Side-chain recognition between a nanobody and a SnoaL-like protein

The target was a SnoaL-like protein from Actinomycetes.

Target sequence: MTHSTPQITELPKAVTAFLASDATTSPQTTAELFTEQAVVVDDGHTYRGRAAILDWRSGAARAFSYTKTLTSAQQLGAVIEVTERLEGDFPGGRVDLRSSFTLGRNGLIESLTIAAAD

Starting nanobody, numbered sequentially along the chain: QVQLVESGGGMVQPGGSLRLSCAASGFTFSSHTMSWVRRAPGKGPEWVSSIYPSSGNTLYADSVKGRFTISRDNAKNTLYLQMNSLKPEDTALYYCAKLLVVGGGLDFDWGQGTQVTVSS

Predicted complex (target, then binder):
């Protein structure tokens, strides 16, 4: 017997803004969604603090064209876990990315982990 | 920093078998989707197979289904491609590819490739 975790219907504002950001969103605007001491772990690489997160977002890869579809969002205690399906012109043509957020002061993102999901 | 080193290529007759290896370093191998991509003479790159980190689910291009098997050994940080029933059209430079997320965008790290040549 399996248990499903309830899906949340509304995401915190900073989370929604991060997920909606794209190539037209300035990296500075995205970095301001994070607390000064925030940590991003992207594909196993760690970026600490707003300046490092700005550099991280400024260097975002643009090698491929793909769409992103939000497929799930759930809250597990303090962690908000989101899965997005990416489909496009890269090898394999489809990947799911899992992003796990925690919030800190003023509703800003305190931690974010991004990794490929099955 | 990320290093992907392919080996195991060579010359083989049609119907033969080869096992390719890719030694990986500079990242947490067990947490990443890994792929094989090949480039035949005079052609662009062609995706061959991928293997997911958590589930171990595998995907194959139609042209290799039933003949090729992708696998990984997380303890040895090594990706494999078992190639059976090889055909001349499998002749290509075979690359190990690591799915990469940079700033939330997709890219891939690549090895230098290992040559597979299928001819009599």
């Amino acid at each position: 017997m399996t248990h499903s975790t309830p899906q949340i219907t509304e995401l915190p504002k900073a989370v929604t803004a991060f997920l909606a950001s794209d190539a037209t969103t300035s990296p500075q605007t995205t970095a301001e969604l994070f607390t000064e001491q925030a940590v991003v772990v992207d594909d196993g690489h760690t970026y600490r603090g707003r300046a490092a997160i700005l550099d991280w977002r400024s260097g975002a890869a643009r090698a491929f064209s793909y769409t992103k579809t939000l497929t799930s969002a759930q809250q597990l205690g303090a962690v908000i876990e989101v899965t997005e399906r990416l489909e496009g012109d890269f090898p394999g043509g489809r990947v799911d990315l899992r992003s796990s957020f925690t919030l800190g002061r003023n509703g800003l993102i305190e931690s974010l982990t991004i990794a490929a999901a099955d | 920093q990320v290093q992907l080193v392919e080996s195991g290529g060579g010359m083989v007759q049609p119907g033969g078998s080869l096992r390719l290896s890719c030694a990986a370093s500079g990242f947490t191998f067990s947490s990443h989707t890994m792929s094989w991509v090949r480039r035949a003479p005079g052609k662009g790159p062609e995706w061959v197979s991928s293997i997911y980190p958590s589930s171990g689910n595998t995907l194959y291009a139609d042209s290799v289904k039933g003949r090729f098997t992708i696998s990984r050994d997380n303890a040895k940080n090594t990706l494999y491609l078992q190639m059976n029933s090889l055909k001349p059209e499998d002749t290509a430079l075979y690359y190990c590819a690591k799915l990469l997320v940079v700033g939330g965008g997709l890219d891939f790290d690549w090895g230098q490739g290992t040559q597979v040549t299928v001819s009599s």

All structures and binding outcomes described here were predicted by computation, and none was measured.

Trial 1. With histidine in place of Leu99 in CDR3, the nanobody greatly underperformed the starting design in silico. Leu99 had only grazed the target's Asp43, Val95 and Ala116, yet the variant could not be placed reliably on the target. A polar ring may have been a poor fit beside the nonpolar valine and alanine. The starting design remained the template, the best design so far.

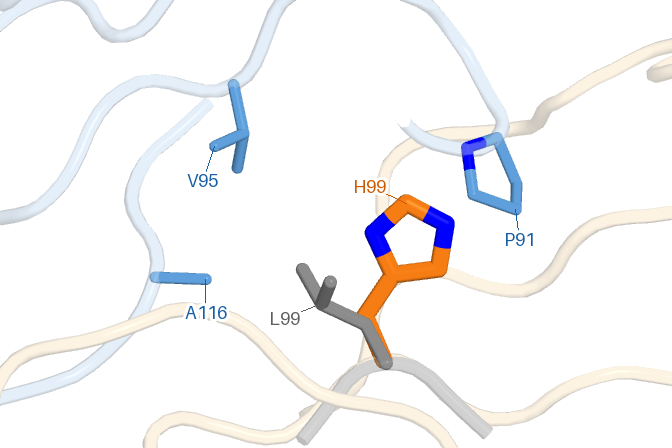
Histidine (orange) in place of the binder's Leu99 (gray), with the target's Pro91, Val95 and Ala116 (blue). Dashes in these pictures mark polar contacts in a single prediction; the description keeps to bonds found in a majority of the models.

Trial 2. Arginine in place of Thr33 in CDR1, together with isoleucine in place of Leu106 in CDR3, outperformed the template in silico. Thr33 had merely brushed the target's Ala116, whereas the long, positively charged arginine formed a salt bridge with target Asp118, lay against Val95 and hydrogen-bonded to the Arg94 backbone. Ile106 kept leucine's seat among the target's Tyr66, Leu86, Phe90, Val95 and Leu97, but lost a backbone hydrogen bond to Tyr66. A salt bridge from binder Lys98 to target Asp43 also disappeared. The two mutations were not separated here, and both were carried forward.

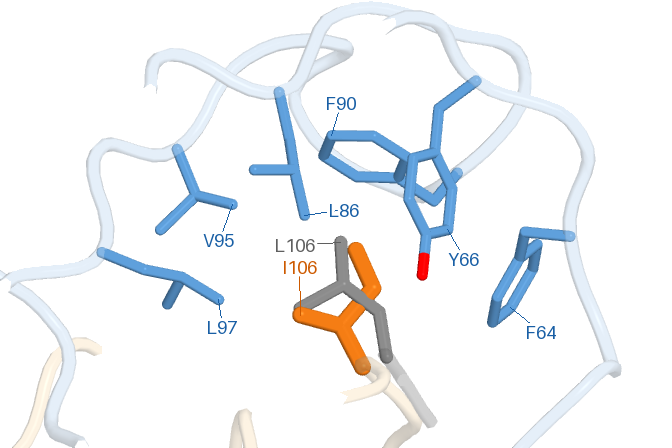
Isoleucine in place of Leu106, among target Tyr66, Leu86, Phe90, Val95 and Leu97.

Trial 3. Methionine in place of Ile106 underperformed the new template by a wide margin in silico. Isoleucine had sat in the hydrophobic pocket around the target's Leu86 and Phe90, but methionine gave no dependable model of the complex. Since both are nonpolar, the pocket probably selected for shape as well, preferring a compact, branched side chain.

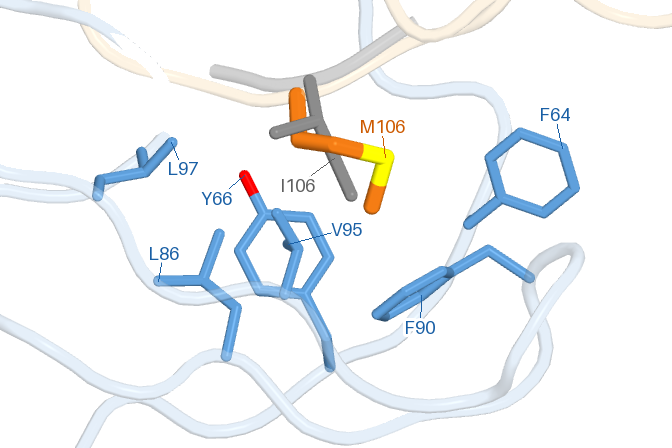
Methionine in place of Ile106, with target Tyr66, Leu86, Phe90, Val95 and Leu97.

Trial 4. Asparagine in place of Leu100 in CDR3 left the design about level with the template in silico. Both side chains made only glancing contact with the target's Asp43, which may explain the tolerance. Elsewhere, binder Arg33 lost its salt bridge to target Asp118 and gained a hydrogen bond to the neighbouring Ala117 backbone. The template was unchanged.

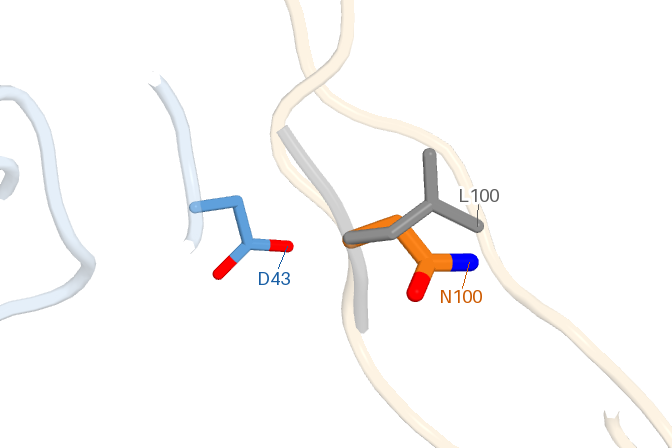
Asparagine in place of Leu100, beside target Asp43.

Trial 5. A variant with asparagine in place of Leu100 and glutamine in place of Gly105 outperformed the template in silico. Asn100 again stayed at the fringe of target Asp43. Where glycine had scarcely reached the target, Gln105 rested against its Asp22 and Ala61 and hydrogen-bonded to its Tyr66. The backbone of binder Ile106 also regained its bond to that tyrosine. Because Asn100 alone had been neutral, the gain most likely came from glutamine's reach and polar tip. Both CDR3 mutations entered the template.

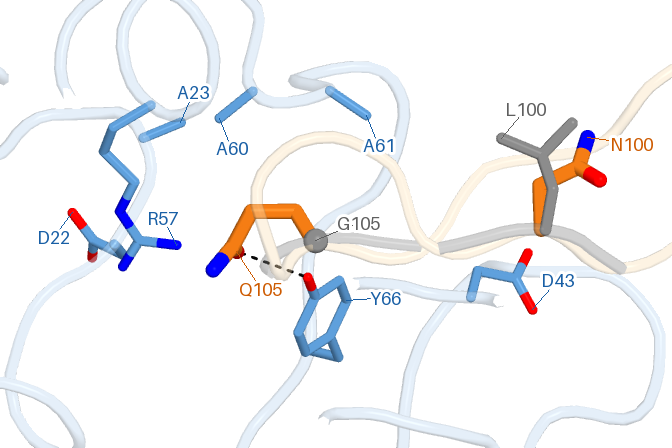
Glutamine in place of Gly105 and asparagine in place of Leu100, with target Asp22, Asp43, Ala61 and Tyr66.

Trial 6. In CDR2, arginine in place of Ser54 outperformed the template in silico. Serine had made only marginal contact with the target's Asp118, while arginine hydrogen-bonded to that residue's backbone. Its length probably helped, and its positive charge may have suited the acidic end of the target chain, although no new salt bridge appeared. Arg54 was retained.

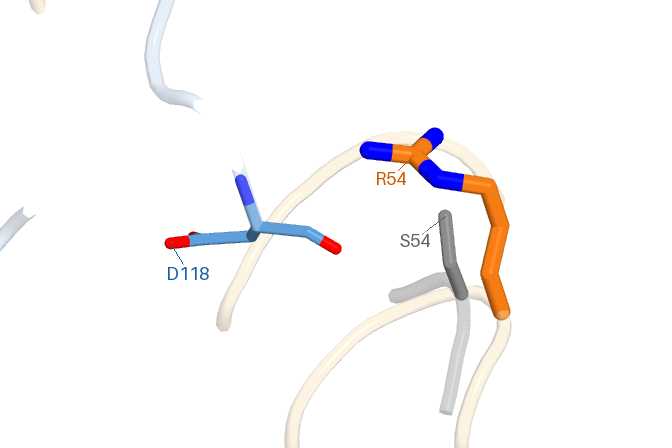
Arginine in place of Ser54, beside target Asp118.

Trial 7. With proline in place of His32 in CDR1, the design outperformed the template in silico. By this stage histidine only skimmed the target's Asp43, and proline made no lasting contact with the target, so the contacts did not explain the result. Proline restricts the backbone and might have steadied the loop carrying binder Arg33. The mutation was carried forward.

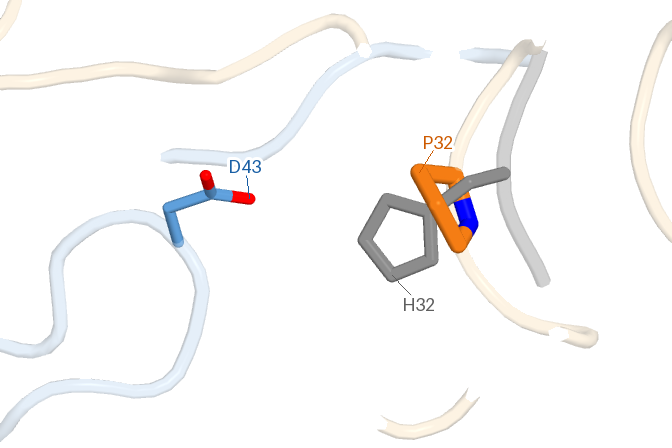
Proline in place of His32, with target Asp43.

Trial 8. Tyrosine in place of Asp107 and tryptophan in place of Phe108, both in CDR3, together underperformed the template severely in silico. Asp107 had rested on the target's Ala61, and Phe108 on its Phe64, Phe90 and Pro91. No credible bound arrangement emerged for the variant. Enlarging adjacent side chains may have crowded this surface, but neither mutation could be singled out.

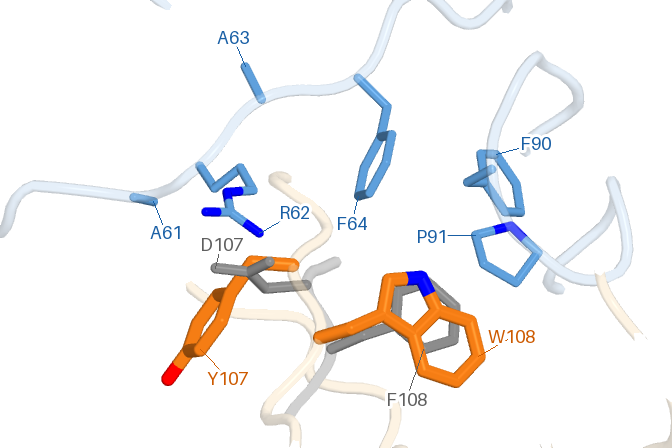
Tyrosine in place of Asp107 and tryptophan in place of Phe108, with target Ala61, Phe64, Phe90 and Pro91.

Trial 9. Methionine in place of Gly104 greatly underperformed the template in silico. The new CDR3 side chain reached the target's Phe18 and Ile114, but glycine's backbone hydrogen bond to target Asp42 was lost. Binder Val101 also ceased to lie against that aspartate, and the main-chain bond between binder Val102 and target Ala61 broke. Making room for a side chain apparently displaced the loop, at a cost that added hydrophobic contact did not repay.

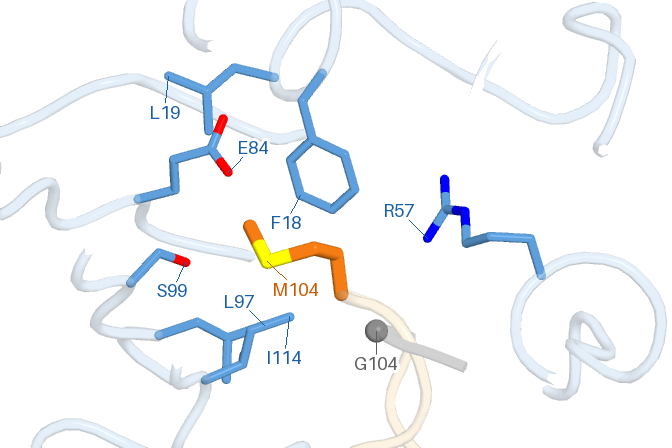
Methionine in place of Gly104, with target Phe18, Arg57, Leu97 and Ile114.

Trial 10. When leucine in place of Gly103 was paired with tyrosine in place of Phe108, the design heavily underperformed the template in silico. Leu103 touched the target's Trp56, Arg57 and Ala60, keeping glycine's backbone hydrogen bond to Asp42 but losing the one to Arg57. Tyr108 gained a hydrogen bond to the backbone of target Pro91 and lost contact with Phe90. The backbone bonds made by binder Val102 and Gly104 vanished too, suggesting a shifted CDR3, though each mutation's share was unresolved.

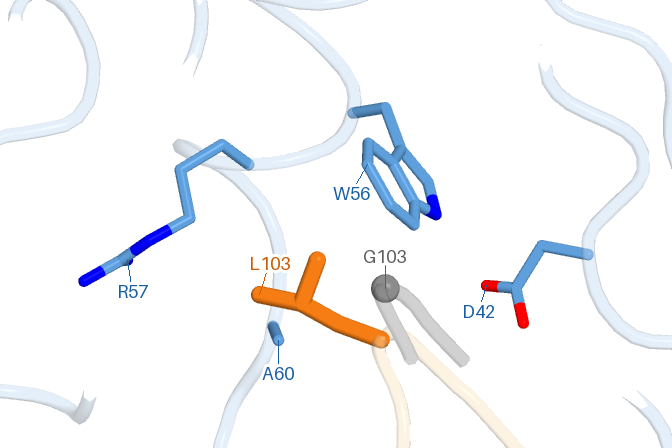
Leucine in place of Gly103, with target Asp42, Trp56, Arg57 and Ala60.

Trial 11. On its own, leucine in place of Phe108 underperformed the template by a large margin in silico. Leucine still met the target's Phe64 and Pro91 but no longer reached Phe90. Binder Leu99, Val101 and Ile106 also lost contact with target Val95, Asp42 and Leu97, respectively. The broad phenyl ring thus seemed both to span this ring-rich patch and to help seat the rest of the loop.

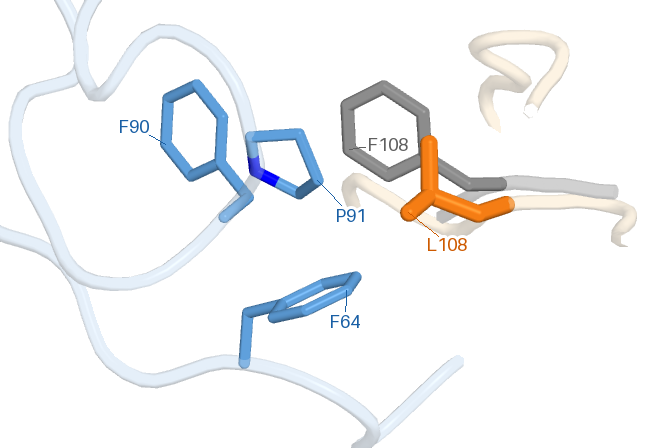
Leucine in place of Phe108, with target Phe64, Phe90 and Pro91.

Trial 12. The variant bearing phenylalanine in place of Ile106 sharply underperformed the template in silico. Isoleucine had nestled against the target's Tyr66, Phe90 and nearby aliphatic residues, whereas phenylalanine left the binding mode uncertain. Despite its partly aromatic lining, the pocket probably lacked room for another ring, in keeping with the shape preference inferred from methionine.

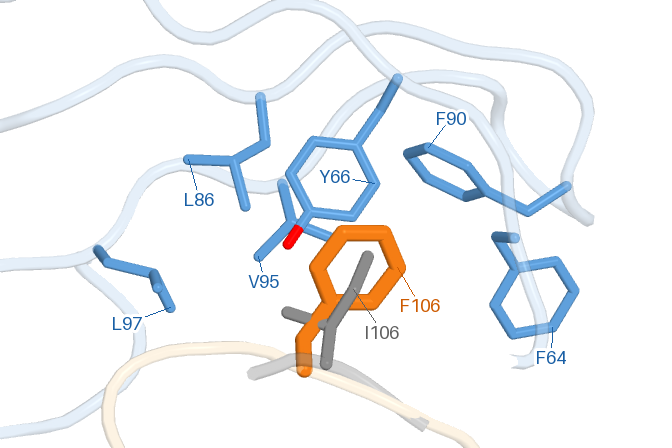
Phenylalanine in place of Ile106, with target Tyr66, Leu86, Phe90, Val95 and Leu97.

Trial 13. Isoleucine in place of Arg33, combined with asparagine in place of Val101, greatly underperformed the template in silico. Ile33 touched the target's Ala116 but could form neither the salt bridge to Asp118 nor the hydrogen bond to Arg94. Val101 had lain against target Asp42 and Asp43, with a backbone hydrogen bond to the latter, while asparagine made only faint contacts. Binder Ile106 also lost its hold on target Val95 and Leu97. Either mutation could have been costly, and new contacts from CDR2 did not compensate.

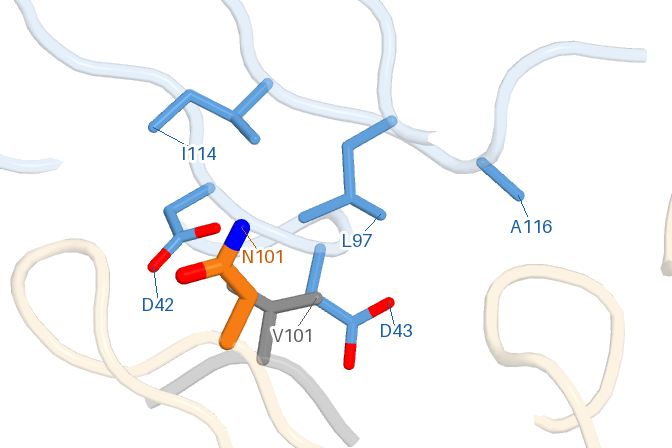
Asparagine in place of Val101, with target Asp42, Asp43, Leu97 and Ile114.

Trial 14. With glutamine in place of Arg33 and glycine in place of Leu99, the nanobody underperformed the template severely in silico. Glutamine only brushed the target's Arg94 and Val95, forfeiting arginine's hydrogen bond and salt bridge. Glycine removed the side chain that had rested on target Val95, and may also have loosened CDR3. Backbone hydrogen bonds gained from binder Arg54 and Ser55 to target Asp118 did not make up the difference.

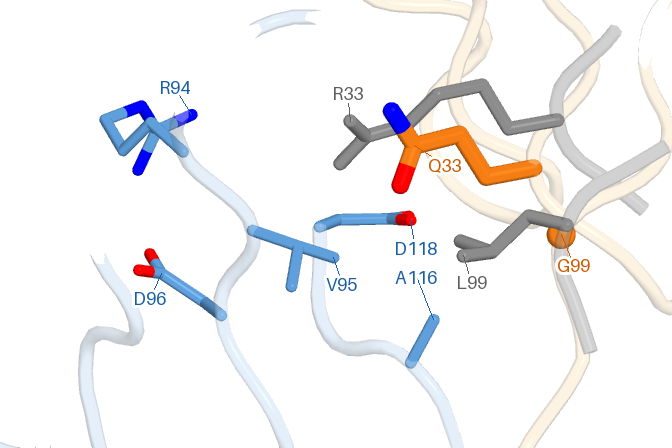
Glutamine in place of Arg33 and glycine in place of Leu99, with target Arg94, Val95 and Asp118.

Trial 15. Glutamine in place of Arg33, now alone, underperformed the template in silico. The shorter, neutral side chain again lost the links to target Arg94 and Asp118, and CDR2 again gained hydrogen bonds to that aspartate. This supported a role for arginine's charge and reach. The decline was milder than in the preceding trial, implying that removing binder Leu99 had carried a cost of its own.

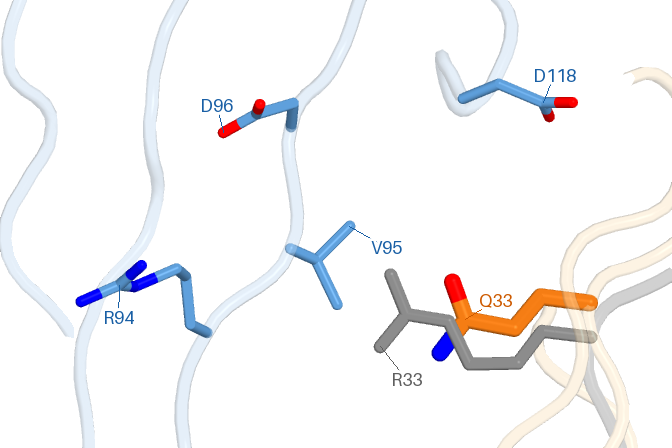
Glutamine in place of Arg33, with target Arg94, Val95, Asp96 and Asp118.

Trial 16. Leucine in place of Gly103 and tryptophan in place of Phe108 jointly underperformed the template by a wide margin in silico. Leu103 lay against the target's Trp56 and Arg57 but gave up the backbone hydrogen bond to Arg57, while Trp108 kept target Phe64 and Pro91 and missed Phe90. As in trial 10, binder Val102 and Gly104 lost their backbone bonds. The shared leucine was a plausible cause of that disturbance, but it was never tested alone.

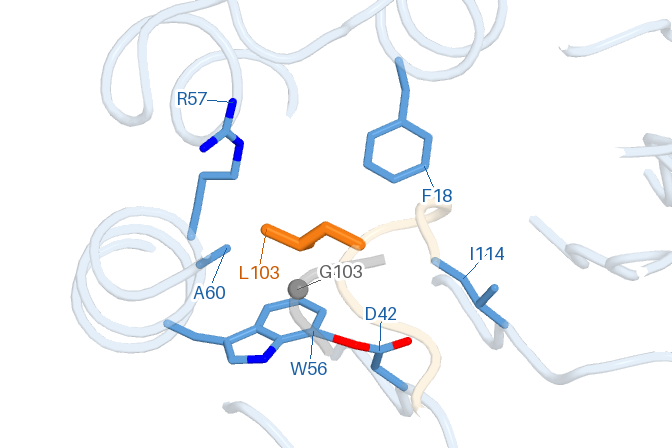
Leucine in place of Gly103, with target Phe18, Asp42, Trp56 and Arg57.

The best design overall was the template reached in trial 7, which far outperformed the starting nanobody in silico and gave a confidently predicted interface. It differed from the start at Pro32, Arg33, Arg54, Asn100, Gln105 and Ile106.

Final sequence: QVQLVESGGGMVQPGGSLRLSCAASGFTFSSPRMSWVRRAPGKGPEWVSSIYPRSGNTLYADSVKGRFTISRDNAKNTLYLQMNSLKPEDTALYYCAKLNVVGGQIDFDWGQGTQVTVSS

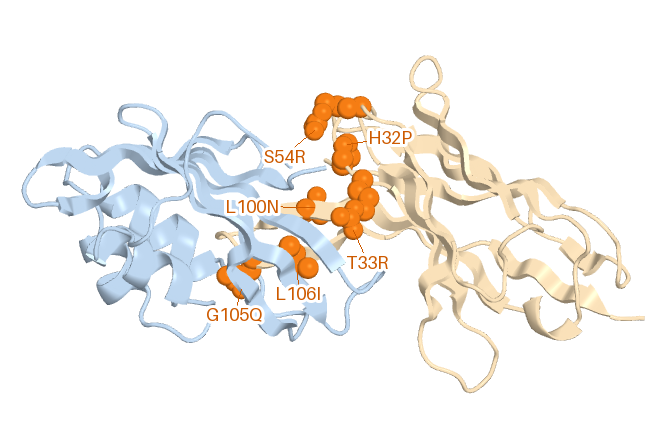
The final complex, with the target in pale blue, the binder in pale orange and the side chains that differ from the start as orange spheres.

The predictions favored a binder whose CDR3 closely matched the target's hydrophobic surface. That meant a branched aliphatic residue, isoleucine or leucine, at binder position 106 for the pocket formed by target Tyr66, Leu86, Phe90, Val95 and Leu97. It also meant phenylalanine at 108 against target Phe64, Phe90 and Pro91, and leucine at 99 beside target Val95. The binder's framework residues Val37, Trp47 and Trp110 added further contact with target Pro91.

For polar recognition, the predictions favored keeping the binder's Val101, Val102, Gly103 and Gly104, a stretch whose backbone bonded to target Asp42, Asp43, Arg57 and Ala61. They also favored glutamine at 105 for target Tyr66, and arginines at 33 and 54 near target Asp118. Proline helped at binder position 32 without steady contact, and position 100 accepted leucine or asparagine. The changes to avoid were methionine or phenylalanine at 106, histidine or glycine at 99, loss of Arg33 or Phe108, and added bulk at 104 and possibly 103, where new side-chain contacts came with the loss of backbone hydrogen bonds.